Designing a minibinder for an archaeal HTH OST-type protein

The target is the HTH OST-type domain-containing protein from Candidatus Bathyarchaeota archaeon.

Target sequence: MIGAYAIQAALADGATSTFLSYQRAVQPALPSAPSFEELQRATFRDMVKEAYKALKAEGVKDRQMCDGQIFMWLHDAYGFKASRADFKRMLIRAAEEDPEIQVSRDRSGILYVKVRSR

Starting binder: SEEVPLTPETLTAVWRVIKLEGIELPEEIRRAFLRMMSGDLESPENAERNRRTLEALIEIVAEHLRRKAAAA

The two are predicted to dock like this:
């Protein structure tokens, strides 16, 4: 009863209408929204930073902070799925988009991630 | 009825309202939102979880907006 109660209480009467009414009311006053793709890429950058920070807190060293380590952390934490080729492209793009994210590649093509907080 | 569809447009709208209002999500809900945003919205294996996540987000936003309105 208690656990199921919390899930069923997630959507009270009128919640949808309240959200939709507000969203329409503020839409004209807001600056341009990012596209959904831009939002997904921003989400990925945040997740990479979270993974890096968590792995560093767990004692993972810079020489171990490879694309495989980041991927496994994201898979374990978020159920993240991607081919390794796609994941590498996403990391390279993330580094291009955010100066706090640095990616380097060794001779074998393994990517290493470093996140700087300025 | 007025069920909010699970679409890119809806998710972007929810995110904008959360950012505009400075809503701080409970950690469990924040992680569920990021998982939904990073994953395949159309995957049948995730559909129920994504629906529940969207509904939780709408409830949090709606409650915030009701409290803000009552305080004014």
């Amino acid at each position: 009863m208690i656990g199921a109660y919390a899930i069923q209480a997630a959507l009270a009467d009128g919640a949808t209408s309240t959200f939709l009414s507000y969203q329409r009311a503020v839409q004209p006053a807001l600056p341009s929204a990012p596209s959904f793709e831009e939002l997904q890429r921003a989400t990925f950058r945040d997740m990479v930073k979270e993974a890096y920070k968590a792995l560093k807190a767990e004692g993972v060293k810079d020489r171990q902070m490879c694309d495989g380590q980041i991927f496994m952390w994201l898979h374990d934490a978020y159920g993240f799925k991607a081919s390794r080729a796609d994941f590498k492209r996403m990391l390279i793009r993330a580094a291009e988009e955010d100066p706090e994210i640095q990616v380097s590649r060794d001779r074998s093509g393994i990517l290493y991630v470093k996140v700087r907080s300025r | 009825s007025e069920e909010v569809p699970l679409t890119p447009e809806t998710l972007t709208a929810v995110w904008r309202v959360i950012k505009l209002e400075g809503i701080e999500l409970p950690e469990e809900i924040r992680r569920a939102f990021l998982r939904m945003m990073s994953g395949d919205l159309e995957s049948p294996e995730n559909a129920e979880r994504n629906r529940r996540t969207l509904e939780a987000l709408i409830e949090i936003v709606a409650e915030h907006l009701r409290r803000k309105a009552a305080a004014a």

All structures and binding outcomes here are computed predictions, not measurements.

1. What does V4S/R16E do to the starting binder? Result: The modelled interaction gets weaker. In the binder's opening loop, V4 rests against target T16, which the more polar serine only grazes. In helix 1, R16 lies along target L30 and A33, whereas glutamate meets target P34 instead. Binder R31 also loses its salt bridge to target E50. Either replacement could be responsible, and the starting binder remains the working design.

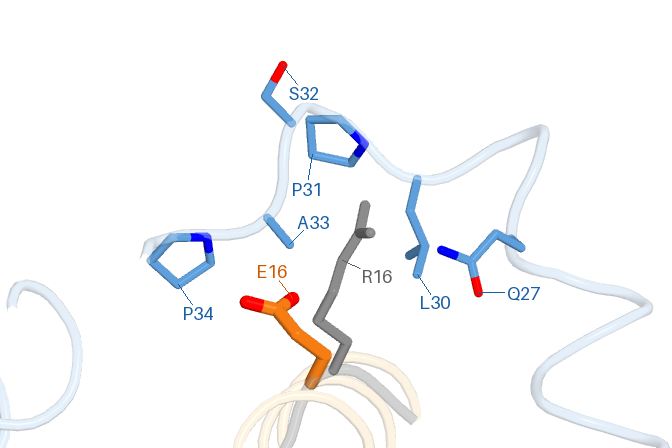
R16E is shown with target Q27 and L30 through P34, with the old side chain gray, the new one orange and the target blue. Only one of the repeated predictions is pictured each time, with dashes for its possible hydrogen bonds; the description keeps to bonds found in a majority of the models.

2. How does the binder fare with glutamines in helices 2 and 3, M37Q/E55Q? Result: This candidate has a weaker modelled interaction and is set aside. Binder M37 nestles against target F36, L39 and T43. Glutamine adds a hydrogen bond to target T43 but loses F36, while binder position 55 gives up its contact with target L11. A polar amide may be a poor substitute for methionine on this largely hydrophobic patch.

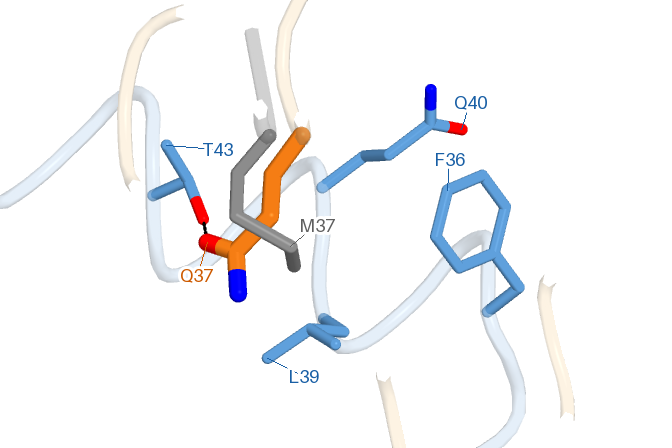
M37Q appears beside target F36, L39, Q40 and T43.

3. What happens with R31Y/E55A? Result: The modelled interaction weakens, so neither replacement is kept. Tyrosine in helix 2 still touches target Y78 but cannot form arginine's salt bridge to target E50. Alanine at binder position 55 loses target L11 and finds no steady partner. Both candidates that alter E55 lose that contact, which may matter, though neither tests it alone.

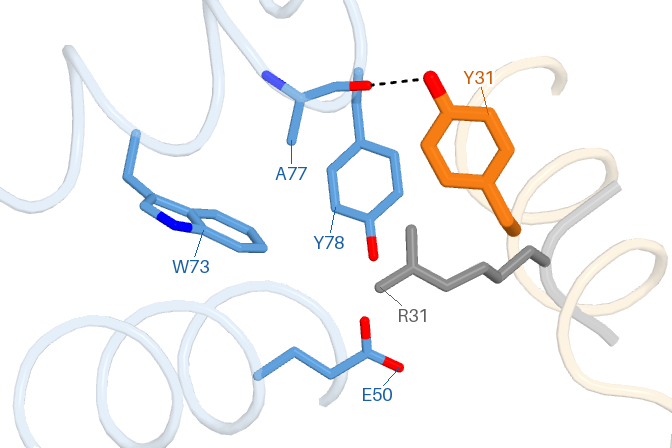
R31Y is drawn with target E50, W73, A77 and Y78.

4. Do the conservative replacements V17I/R31K make a difference? Result: The modelled interaction stays about the same, and the working design stands. In helix 1, isoleucine keeps valine's contacts with target F19 and Y22 and extends to Q23. Lysine touches target Y78 but, despite its charge, makes no salt bridge to E50. That bridge may be dispensable, or new binder contacts with target F19 may offset its loss.

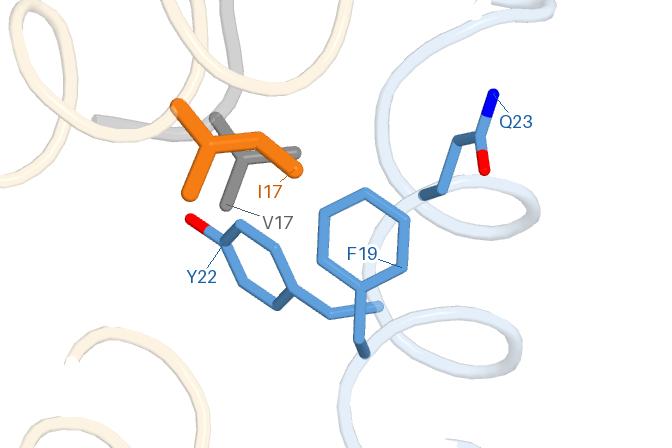
V17I is shown next to target F19, Y22 and Q23.

5. Where does L20H/S38A take the design? Result: The modelled interaction gets stronger, and this candidate becomes the working design. In helix 1, histidine trades leucine's contacts with target Y22 and V26 for one with L30. In helix 2, alanine touches target M47 and F80 just as serine does, but it favors a helix and brings no hydroxyl to these nonpolar neighbors. Binder T12 also gains target F36, and binder F33 gains target L39 and T43. The benefit may come from a closer overall fit, with neither replacement isolated.

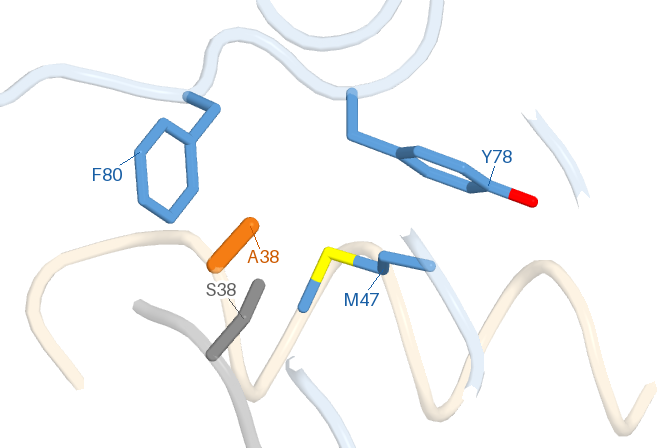
S38A is drawn among target M47, Y78 and F80.

6. What follows from the branched hydrophobic pair R31I/M37L, both in helix 2? Result: A weaker modelled interaction follows, and the candidate is dropped. Isoleucine leans on target Y78, which arginine now only brushes, and leucine keeps target F36, L39 and T43. However, binder T12 loses target F36 and L39, and binder F33 loses L39 too. Flexible methionine may let its neighbors settle better than leucine does.

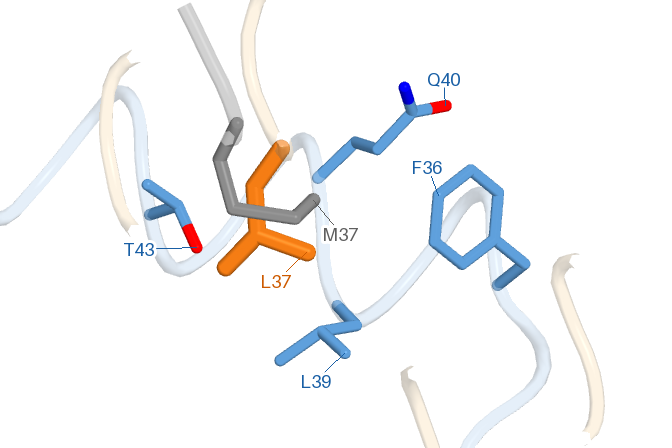
M37L appears with target F36, L39, Q40 and T43.

7. Does removing two negative charges through E2H/E59L matter? Result: The modelled interaction is essentially unchanged, so the working design stays. Near the binder's N-terminus, E2 just skims target T16, and histidine has no steady contact. In helix 3, E59 brushes target L11 and A15, and leucine brushes only A15. Both positions appear too peripheral in this pose to contribute much.

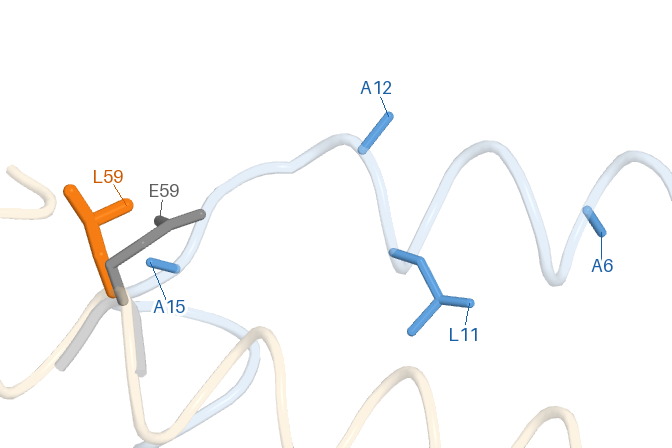
E59L is shown near target A6, L11, A12 and A15.

8. What is the effect of L11N/R35A? Result: The modelled interaction becomes weaker, and both replacements are discarded. In helix 1, asparagine still meets target F36, but offers that ring a polar amide in place of leucine's hydrocarbon. In helix 2, alanine keeps contact with target Y78 but loses arginine's hydrogen bond to the backbone of target A77. Either change could account for the decline.

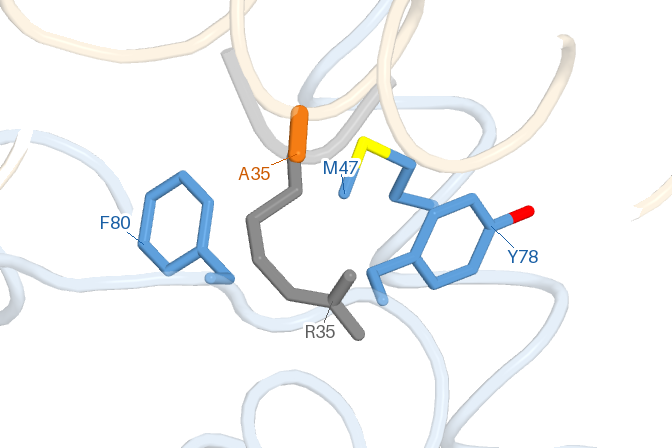
R35A is shown with target M47, Y78 and F80, the old binder laid onto the new pose.

9. How does the interface respond to F33A/R66L? Result: It responds with a weaker modelled interaction, leaving the working design as it is. In helix 2, F33 covers target L39 and T43, while alanine makes no steady contact. In helix 3, leucine settles against target I7, L11 and T18, where arginine only skirts G14, A15 and T18. That gain apparently cannot make up for the missing ring and for binder T12 and M37 losing target F36.

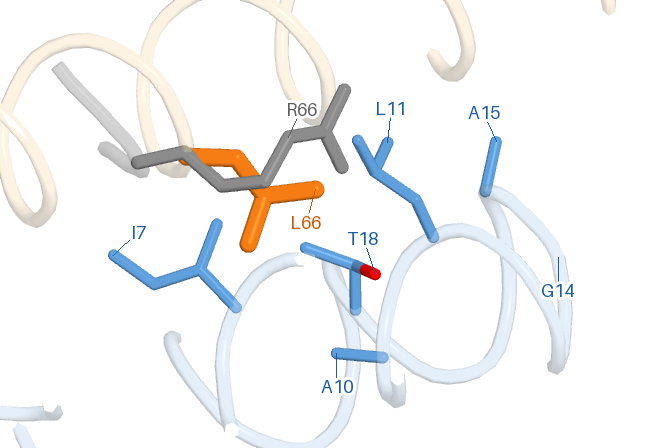
R66L is drawn with target I7, A10, L11, G14, A15 and T18.

10. What about R30F/R66K, which replaces two arginines? Result: The modelled interaction gets weaker, and the candidate is not kept. In helix 2, R30 forms a salt bridge with target E50. Phenylalanine instead lies against target D46, with no charge to offer this acidic surface. Lysine at binder position 66 picks up target L11. The lost bridge is a plausible cause, although R66K may share in it.

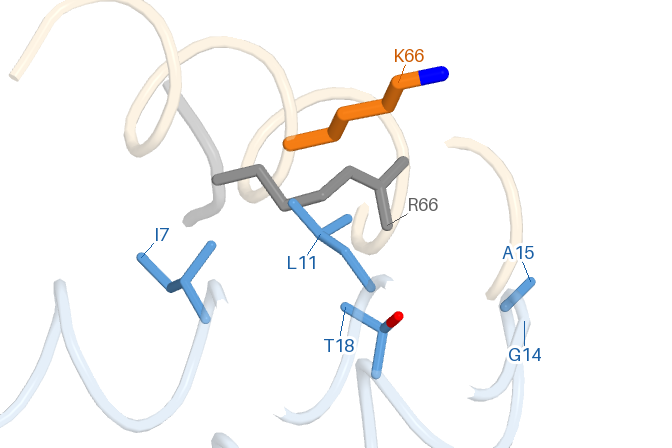
R66K appears beside target I7, L11, G14, A15 and T18.

11. What comes of T12V/L34Y? Result: The modelled interaction strengthens, making this the new working design. In helix 1, valine swaps threonine's hydroxyl for a methyl, keeps target F36 and exchanges target L39 for P34. In helix 2, tyrosine retains leucine's contacts with target T43, M47 and Y78 and reaches D46 as well. Valine probably suits its nonpolar neighbors, and tyrosine a hydrophobic patch with a polar rim, but their contributions cannot be separated.

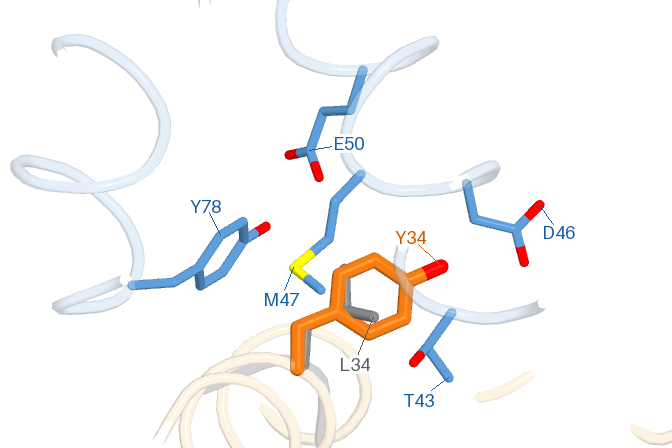
L34Y is shown among target T43, D46, M47, E50 and Y78.

12. What do the leucines of V4L/R16L change? Result: The modelled interaction remains much as before, and neither is adopted. Binder L4 adds target F19 to valine's contacts with target T16 and L20. Binder L16 keeps target A33 but loses L30, P34 and arginine's hydrogen bond to the backbone of P31. Gains and losses may cancel, or these contacts may count for little.

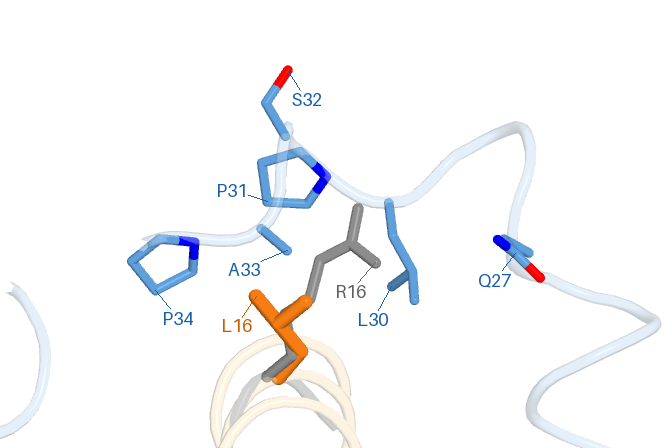
R16L is drawn with target Q27 and L30 through P34.

13. How do the shorter side chains of V17A/R31D fare? Result: The modelled interaction grows stronger, and both enter the working design. Alanine keeps target Y22 but loses F19. Aspartate touches target Y78, as arginine does, and neighboring binder R30 now lies against target E50 as well as forming its salt bridge. The contacts do not clearly explain the gain, especially with a new negative charge near an acidic patch. Position 31 evidently need not be positive.

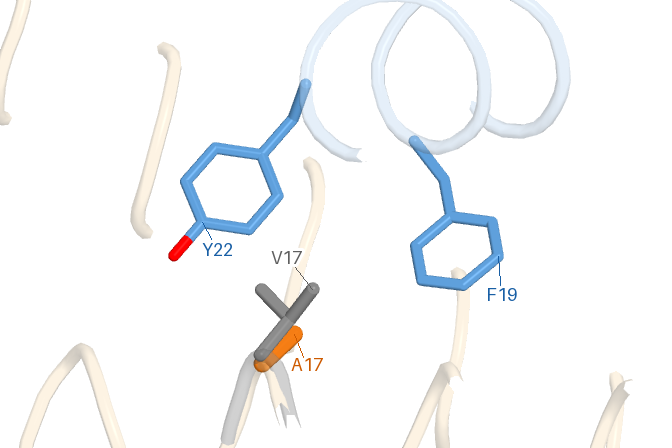
V17A appears next to target F19 and Y22.

14. What happens in helix 1 with L11E/R16M? Result: The modelled interaction gets far weaker, and the candidate is rejected. Methionine preserves arginine's contacts with target L30, A33 and P34, losing the hydrogen bond to the backbone of P31. Glutamate still touches target F36, but places a charge against its ring. Since R16L loses the same hydrogen bond with little net effect, and the L11N candidate is also weaker, L11E is the likelier cause.

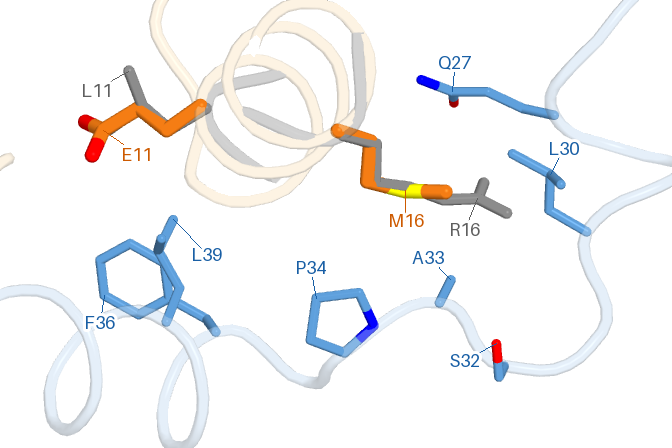
R16M and L11E are shown with target Q27, L30, S32, A33, P34, F36 and L39.

15. Does exchanging one aromatic site for another with W15M/L41F have an effect? Result: The modelled interaction holds roughly level, so the working design is unchanged. In helix 1, W15 spans target P34, L39 and A42, while methionine retains only L39. In the loop after helix 2, phenylalanine presses against target F36, which leucine only grazes. The new ring may repay the loss of the old one.

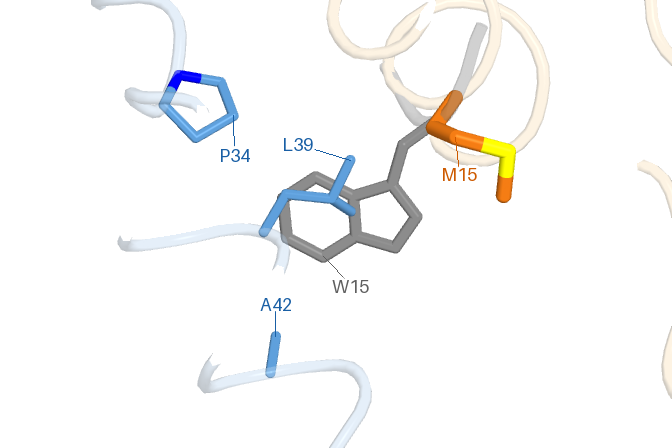
W15M is drawn beside target P34, L39 and A42.

16. What does the polar pair Y34D/A38N do in helix 2? Result: It gives a weaker modelled interaction and is not carried forward. Aspartate loses tyrosine's contact with target Y78 and sits close to the like charges of target D46 and E50. Asparagine hydrogen-bonds to target T43 and touches F44, M47 and F80, but loses alanine's contact with Y78. Charge repulsion and polar groups on a hydrophobic surface probably outweigh the new bond.

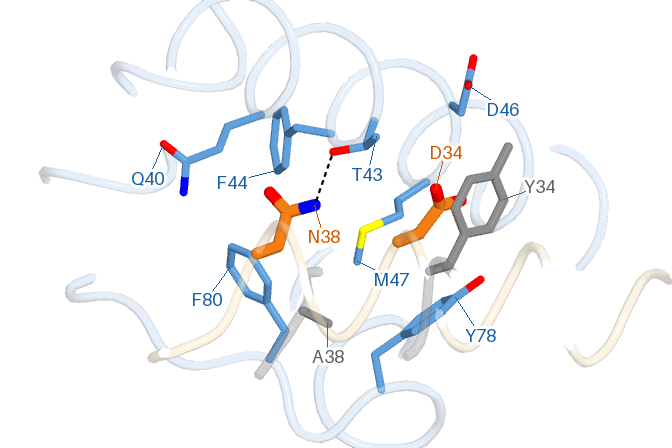
Y34D and A38N appear with target Q40, T43, F44, D46, M47, Y78 and F80.

17. How does R16E behave alongside I58L? Result: The modelled interaction is about as strong as before, and the working design is retained. Glutamate keeps only target P34, losing L30, A33 and the hydrogen bond to P31. In helix 3, leucine keeps target F19 but loses A15. Position 16 appears tolerant, which points toward V4S in candidate 1, although the surrounding sequence differs.

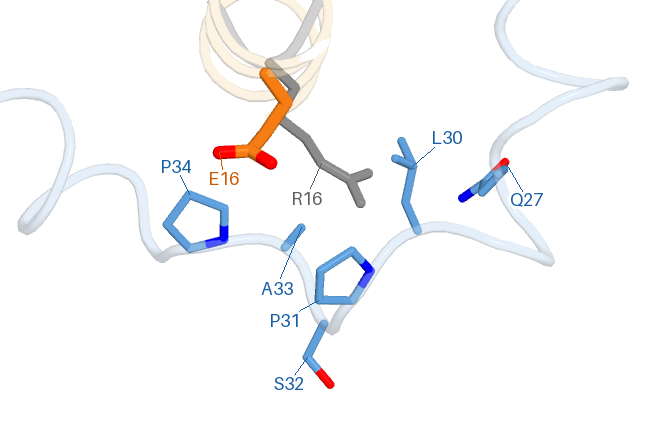
R16E is shown near target Q27 and L30 through P34.

The best design overall is candidate 13, carrying T12V/V17A/L20H/R31D/L34Y/S38A. Its modelled interaction is far stronger than the starting binder's, and its interface is predicted with confidence.

Final binder: SEEVPLTPETLVAVWRAIKHEGIELPEEIRDAFYRMMAGDLESPENAERNRRTLEALIEIVAEHLRRKAAAA

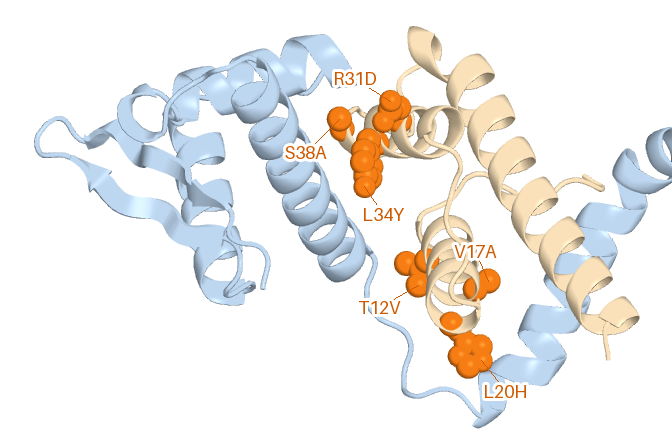
The whole final complex is shown with the target pale blue, the binder pale orange and the side chains that differ from the start as orange spheres.

What does this target want from a binder? Because the replacements come in pairs, each preference is an inference. The predictions favor nonpolar cover around target P34, F36 and L39, supplied by binder L11, V12, W15 and a flexible M37, with F33 best left large. Across target T43, M47, Y78 and F80, they favor tyrosine at binder position 34 and a small alanine at 38. They also favor keeping binder R30 for its salt bridge to target E50, and R35 for its hydrogen bond to the target backbone at A77. Binder V14, A17, E21, I58 and L65 cover target F19 and Y22, mostly through nonpolar contact, with E21 adding a hydrogen bond to Y22. Histidine at 20 and aspartate at 31 accompany predicted gains, while binder positions 2, 16 and 59 appear forgiving. The predictions disfavor polar side chains at binder positions 11 and 37, a charge at 11 most of all, and an acid at 34 facing target D46 and E50.